The target is dynein light chain roadblock-type 1.

Target sequence: MAEVEETLKRLQSQKGVQGIIVVNTEGIPIKSTMDNPTTTQYASLMHSFILKARSTVRDIDPQNDLTFLRIRSKKNEIMVAPDKDYFLIVIQNPTE

Starting nanobody, numbered sequentially along the chain: EVQLVESGGGLVQAGGSLRLSCVASGITLSHRLLAWYRQPPGNERDWVATIVAEMLFYADSVKGRFTVSRDNAKNTLYLQMNSLEPEDTATYYCWDFSSDIWGQGTLVTVSS

Modelled complex:
């Protein structure tokens, strides 16, 4: 979809954004603003992580569900926003 | 069925303000990637702003004047438009990335 591609380009151009990756529910990257090795690495690792995060939230309270995951490190912040059809991964500068 | 309905458009003097609303049904808006677009009369649809989770992104032409927000309790996306200019005249649409669904639009007219 043309709007999807343009959205990724616009978000990538914003100050502080290092990369954006759209991953299907199976962990396969379907859109990315980053190179293939980086895309594959983030997609695989974050998919595994978010599945564990979701199960952890549900194990604590079966009536709950994960809506958002944020990982801040020395070099970046990784945000994962799960959706029914996709996981959106945004890598941004660690400020704030 | 997923539906997005915009409202809050109208006629306003240059320098004025309006707040647009986009109410969703059939989906829960929290944390989703949502965007505002606008279509000036006789022109192509232009991107205005995007919200995903807590991140906000704006077109250069509206940065500092427009603010996107989301009220999860009301399942509503907002566009606060300040310091309006005649060039902001357009039909404004909300858009949901995942479903690729558009609202029907709300007209904003800014008179000089």

All structures and binding effects described here come from computation, and none has been measured.

The first variant is R32N/E54K. In the starting design, binder R32 in CDR1 forms a salt bridge with target D83, and binder E54 in CDR2 forms another with target R70. The pair is computed to be strongly unfavorable, and no reliable binding pose emerges. Both charge pairings are given up, and the lysine would likely be repelled by R70.

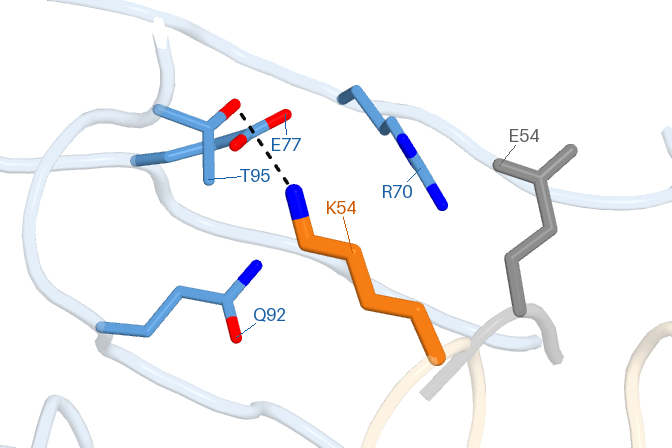
E54K near target R70, E77 and Q92, with the old side chain gray, the new one orange and target residues blue. Here and below, any dashes link polar atoms that lie close in one sampled model; the description keeps to bonds found in a majority of the models.

A53S/W95D changes a CDR2 alanine that rests against target F68 and M79, and a CDR3 tryptophan that covers target E3 and V4. The modelled interaction gets much weaker, leaving the nanobody's placement uncertain. An aspartate would offer little surface to V4 and bring negative charge near E3, though the serine may share the blame.

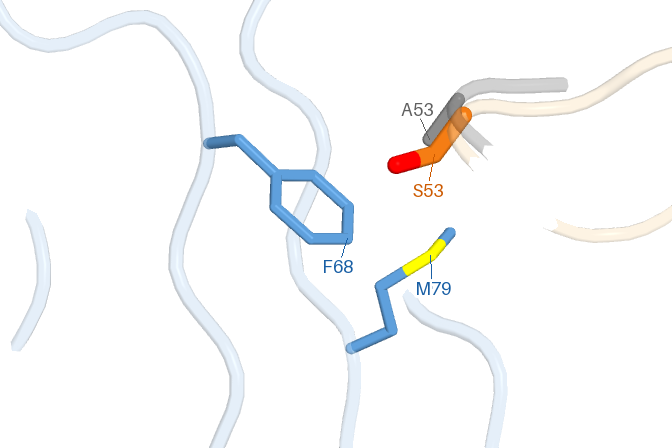
A53S beside target F68 and M79, with the variant laid onto the earlier pose.

In T50F/A53G, the CDR2 threonine touching target L11 becomes phenylalanine, and the alanine beside target F68 and M79 loses its methyl group. This is predicted to be very harmful, with no dependable pose. The ring may crowd the target helix, or glycine may loosen the loop.

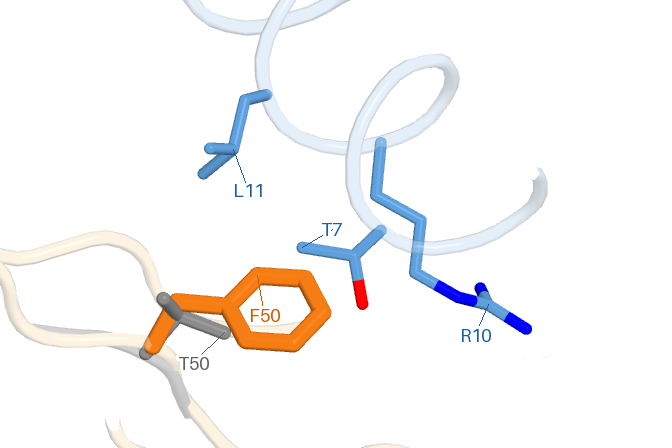
T50F near target T7, R10 and L11, overlaid on the earlier pose.

L33E/V52A alters binder L33, which lies against target T7, and binder V52, which only grazes target M79 and L88. The result is computed to be highly unfavorable, and the complex is not reliably placed. A charge and a smaller side chain both seem poor matches for this largely nonpolar area.

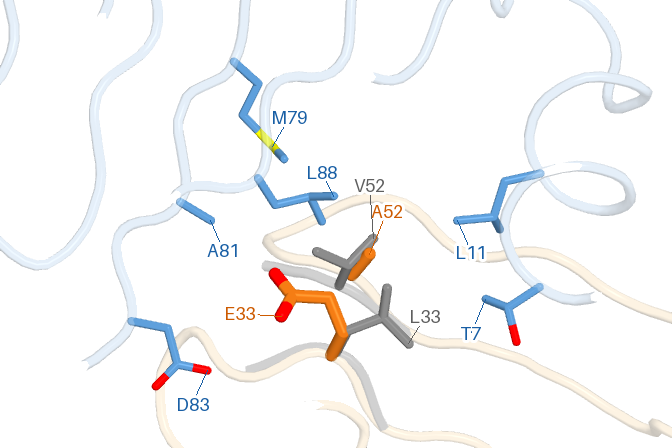
L33E/V52A among target T7, L11, M79 and L88, overlaid on the earlier pose.

L33K places a positive charge at the same CDR1 position beside target T7. The modelled interaction again gets far weaker, with no trustworthy pose. This substitution acts alone, so position 33 itself matters, probably because a charged group is costly to shield from water here.

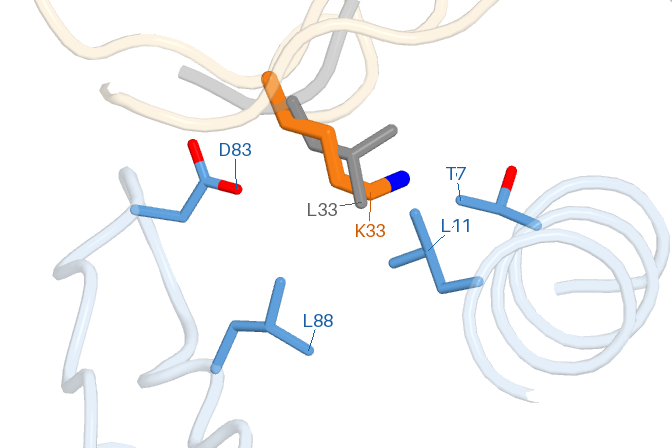
L33K with target T7, L11, D83 and L88.

Next comes R32N by itself, replacing the binder arginine that pairs with target D83. It is predicted to be harmful, and the pose is uncertain. A short, neutral asparagine cannot reproduce the salt bridge. The loss is smaller than for R32N/E54K, suggesting that the charge reversal at binder position 54 carries its own cost.

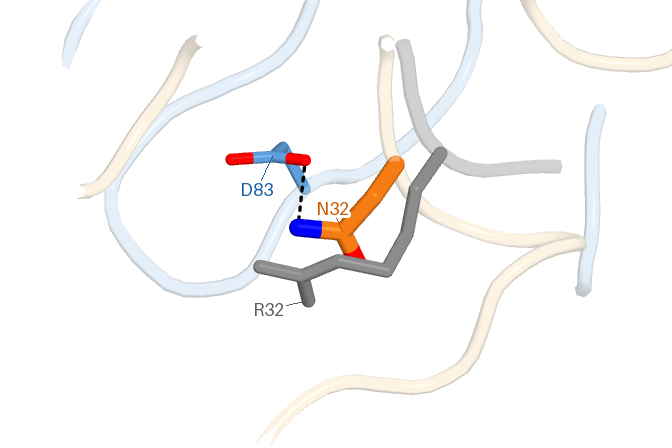
R32N next to target D83.

L33Y/F97I exchanges the binder leucine at target T7 for tyrosine, and the CDR3 phenylalanine at target V4 for isoleucine. The combination is computed to be strongly unfavorable and yields no clear pose. Tyrosine may be too bulky, or isoleucine may leave a gap, and the two effects cannot be separated.

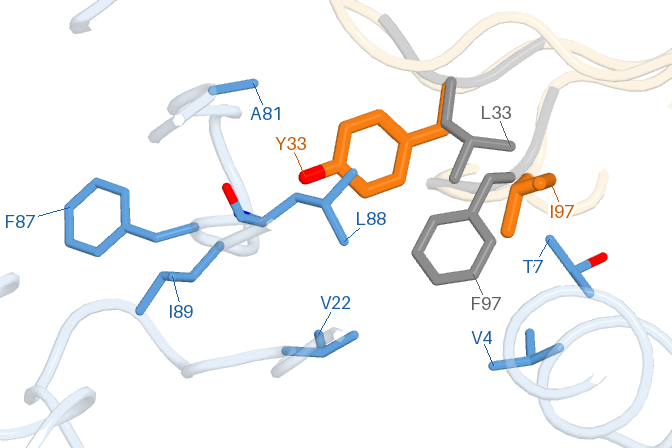
L33Y/F97I near target V4, T7, V22 and L88, overlaid on the earlier pose.

F57R replaces a CDR2 ring that lies across target L11, Q14 and V17. The modelled interaction weakens sharply, and no credible pose is found. Arginine likely suits those nonpolar surfaces poorly, and it would bring positive charge toward target R10.

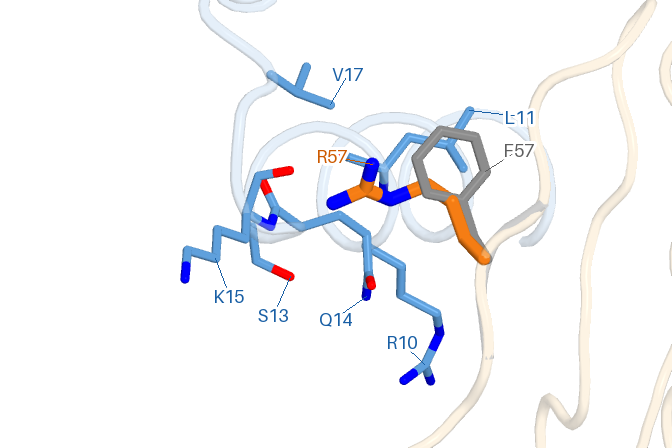
F57R among target R10, L11, Q14 and V17.

R32N/V52L/S98D changes the binder's salt bridge to target D83, its light touch on target M79 and L88, and the CDR3 serine that hydrogen bonds to D83. Together they are predicted to be harmless but no real gain, so the starting design remains the incumbent. Binder N32 now hydrogen bonds to D83 and the backbone of target P82, while binder L52 reaches target L11, L88 and V90. Binder D98 touches target Y86 but sits near the like charge of D83. Fuller packing and new hydrogen bonds may offset the poorer electrostatics.

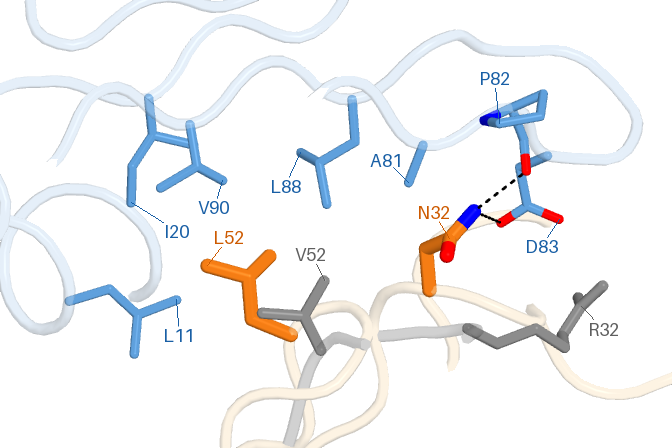
R32N/V52L with target L11, P82, D83, L88 and V90.

S98I swaps the binder serine that hydrogen bonds to target D83 for a branched, nonpolar side chain. The modelled interaction gets much stronger, and this variant becomes the incumbent. Isoleucine settles against target D83, Y86 and L88. Binder L33 also gains contact with target L11, and binder F97 with target L8, although a few CDR2 contacts slip away. Covering this hydrophobic patch appears to be worth more than a hydrogen bond that water could also supply.

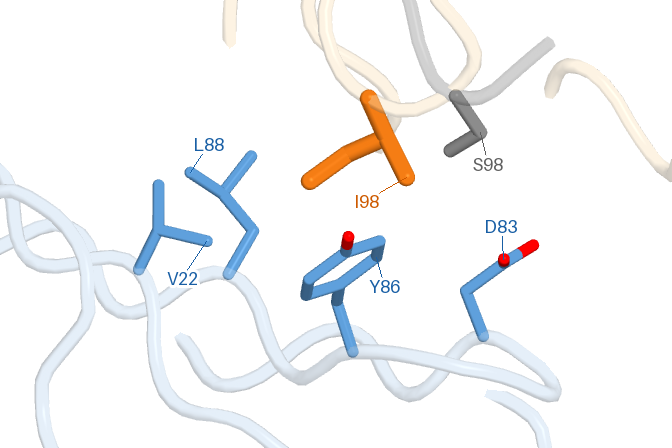
S98I beside target V22, D83, Y86 and L88.

On that background comes L33V/I98Q/D100H. Binder L33 touches target T7 and L11, and binder I98 covers target D83, Y86 and L88. Binder D100 hydrogen bonds to the backbone of target M1 while lying near the like charge of target E3. The trio is predicted to be very harmful, and the pose becomes unreliable. A shorter residue at 33 and a polar one at 98 plausibly erode the nonpolar contact, while the histidine's role is unclear.

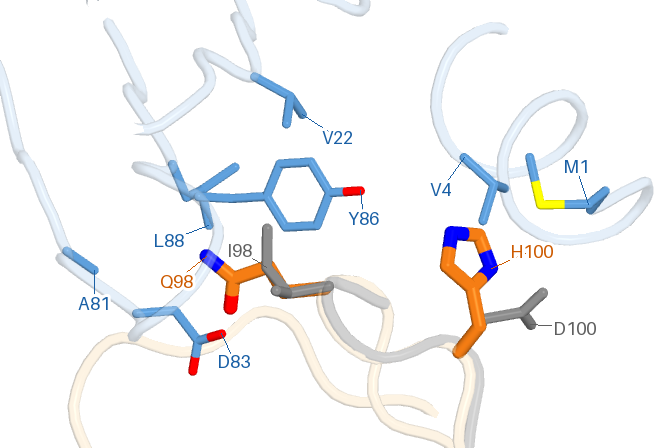
I98Q/D100H near target M1, D83, Y86 and L88, overlaid on the earlier pose.

H31M/F97W changes binder H31, which leans on target F68, and binder F97, which contacts target V4, T7, L8 and V22. It is computed to be unfavorable. The methionine keeps F68 and adds target A81. The tryptophan extends to target I20 and K31, with a backbone hydrogen bond to the latter, but both it and binder W95 lose T7. The larger ring may disturb the fit against the helix, though neither substitution is tested alone.

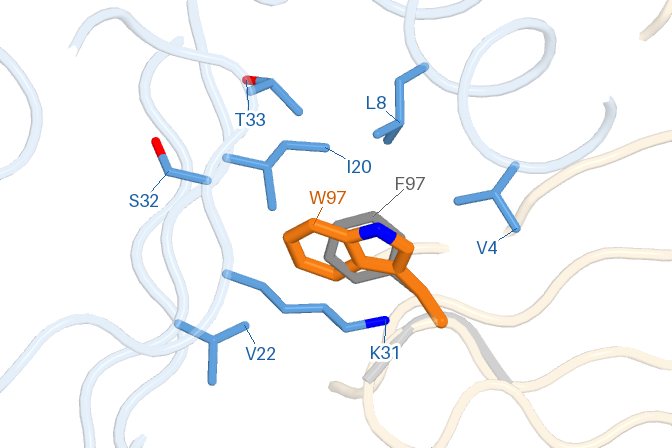
F97W among target V4, L8, I20, V22 and K31, with the old binder laid onto the new pose.

F57I replaces the binder ring now resting on target L11 and Q14. The modelled interaction is essentially unchanged, and the incumbent stays. Isoleucine keeps Q14 and trades L11 for target R10. Given the F57R result, this position seems to need nonpolar character more than an aromatic ring.

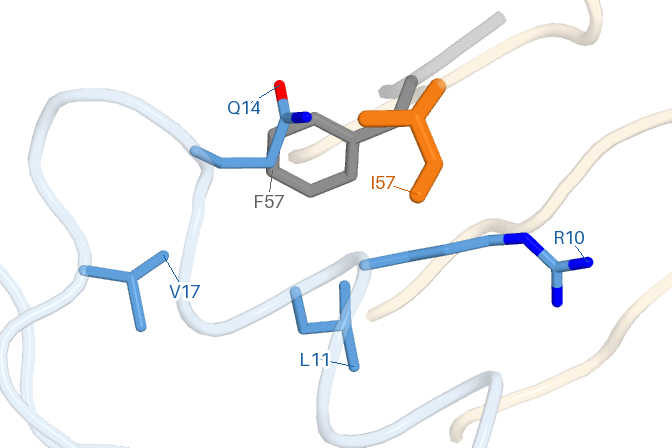
F57I with target R10, L11, Q14 and V17.

R32H puts histidine in place of the binder arginine paired with target D83. The substitution is computed to be strongly unfavorable. Histidine hardly reaches D83, and being shorter and mostly uncharged, it presumably cannot stand in for the salt bridge.

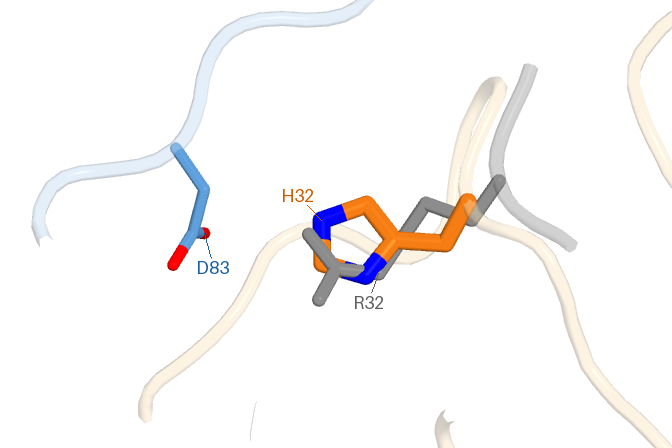
R32H next to target D83.

V52F/F97I enlarges binder V52, currently touching target V90, and shrinks binder F97, which lies against target V4, T7, L8 and V22. The pair is predicted to be helpful and becomes the incumbent. Binder F52 spreads across target F68, M79, A81, L88 and V90, while binder I97 retains only T7. The binder's framework Y37 also gains hydrogen bonds to target T7 and R10. Filling the hydrophobic face of the target's sheet is the likeliest source of the gain, although V52F is not isolated.

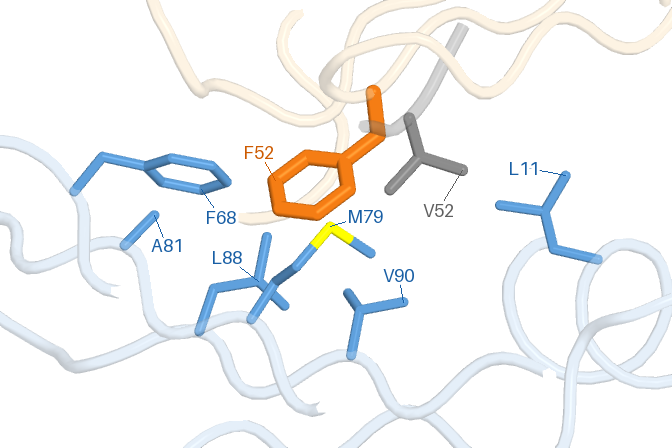
V52F against target F68, M79, A81, L88 and V90.

R32N/I97V alters the new incumbent's salt bridge to target D83 and the isoleucine touching target T7. The modelled interaction gets far weaker. The nanobody shifts, with binder N32 hydrogen bonding to D83 and binder V97 meeting target V4, while binder H31 and F52 both lose target F68. The hydrogen bonds apparently do not make up for the lost charge pairing and displaced packing.

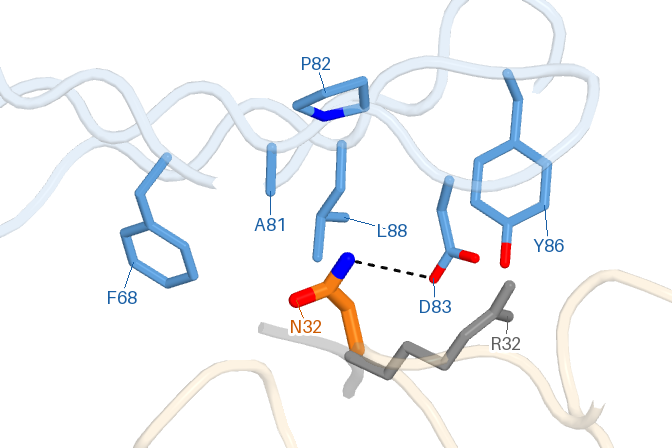
R32N near target F68, P82, D83 and Y86.

T28I/I97F/S99R changes binder T28, which has no consistent target contact, binder I97 at target T7, and binder S99, which just brushes target Y86. The net effect is computed to be neutral, and the incumbent is kept. Binder I28 meets target T67, the restored F97 contacts target V4, T7, L8, V22 and L88, and binder R99 forms a salt bridge with target D83. Losing the hydrogen bonds from binder Y37 and the contact between binder T50 and target L11 may cancel these gains.

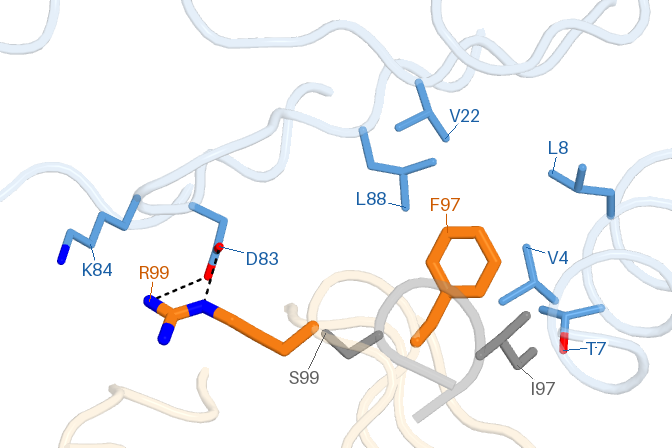
I97F/S99R with target V4, T7, L8, V22, D83 and L88.

F57I/S99R replaces the binder ring that spans target L11, Q14 and V17 in the incumbent, along with the serine near target Y86. It is predicted to be very harmful. Binder I57 touches target R10, L11 and Q14, and binder R99 pairs with target D83. Binder Y37 loses its hydrogen bond to target T7, and binder T50 and M55 lose target L11 and V90, respectively. These changes do not readily explain so large a drop.

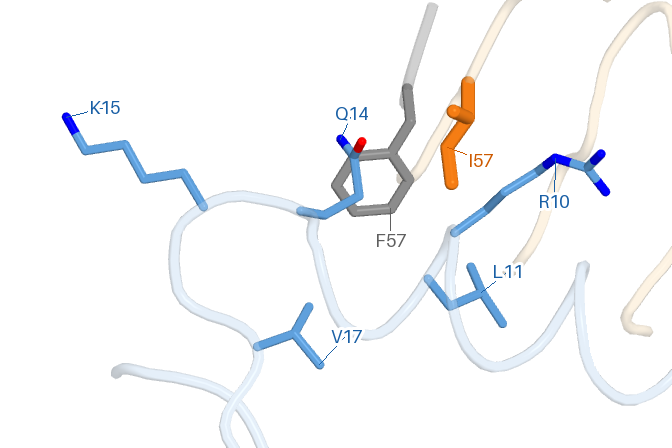
F57I among target R10, L11, Q14 and V17.

F57I/I97F/S99R starts from the same incumbent, changing the binder residues that touch target L11, Q14 and V17, target T7, and target Y86, respectively. The modelled interaction gets stronger, and this variant takes over. Binder I57 and R99 make the same contacts as in the previous variant, but F97 now lies among target V4, T7, L8, V22 and L88. I97F is the only difference between the two, so the ring is decisive in this setting, probably because it fills space between the target's helix and sheet that isoleucine leaves open.

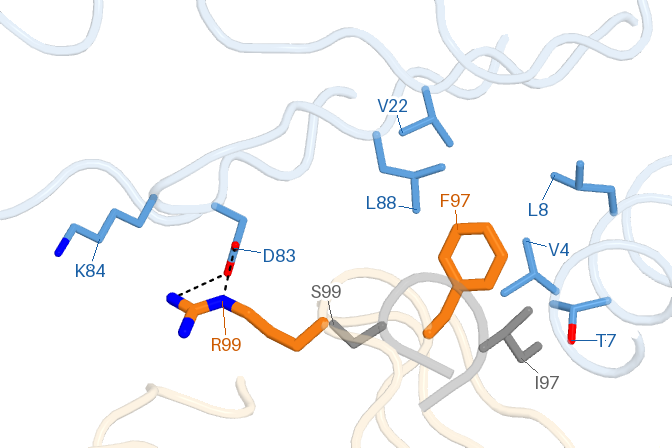
I97F/S99R beside target V4, T7, L8, V22, D83 and L88.

That variant is the best overall. It differs from the start by V52F/F57I/S98I/S99R, has a confidently modelled interface, and is predicted to bind much more strongly.

Final sequence: EVQLVESGGGLVQAGGSLRLSCVASGITLSHRLLAWYRQPPGNERDWVATIFAEMLIYADSVKGRFTVSRDNAKNTLYLQMNSLEPEDTATYYCWDFIRDIWGQGTLVTVSS

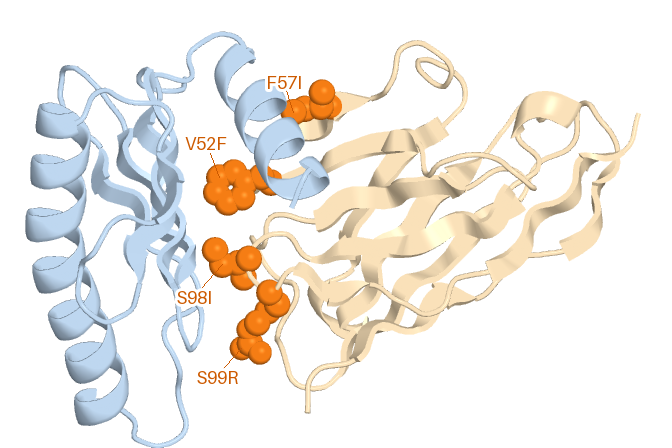
The final complex, with the target pale blue, the binder pale orange and side chains that differ from the start as orange spheres.

For this target, the predictions favor a well-filled hydrophobic center. Binder F52 covers target F68, M79, L88 and V90, and binder F97 reaches target V4, T7, L8, V22 and L88. Isoleucine at binder position 98, against target D83 and Y86, gives the clearest gain from a single substitution. Binder position 33 does best as leucine, near target T7 and L11, and position 57 accepts phenylalanine or, in a suitable background, isoleucine. Binder W95 stays against target E3 and V4 in every improved design.

Around that center, the predictions favor complementary charges: binder R32 toward target D83, and binder E54 toward target R70. Binder R99 adds another salt bridge to D83, but it features in an improvement only alongside I57 and F97.

They argue against charges at binder positions 33 and 57, reversing the charge at 54, and shortening R32 without compensation elsewhere. Extra bulk is no guarantee either, since the variants carrying Y33, F50 or W97 all fare worse in the models. Substitutions are best judged in combination, because the same ones can be part of a predicted gain or a large loss depending on what sits at position 97.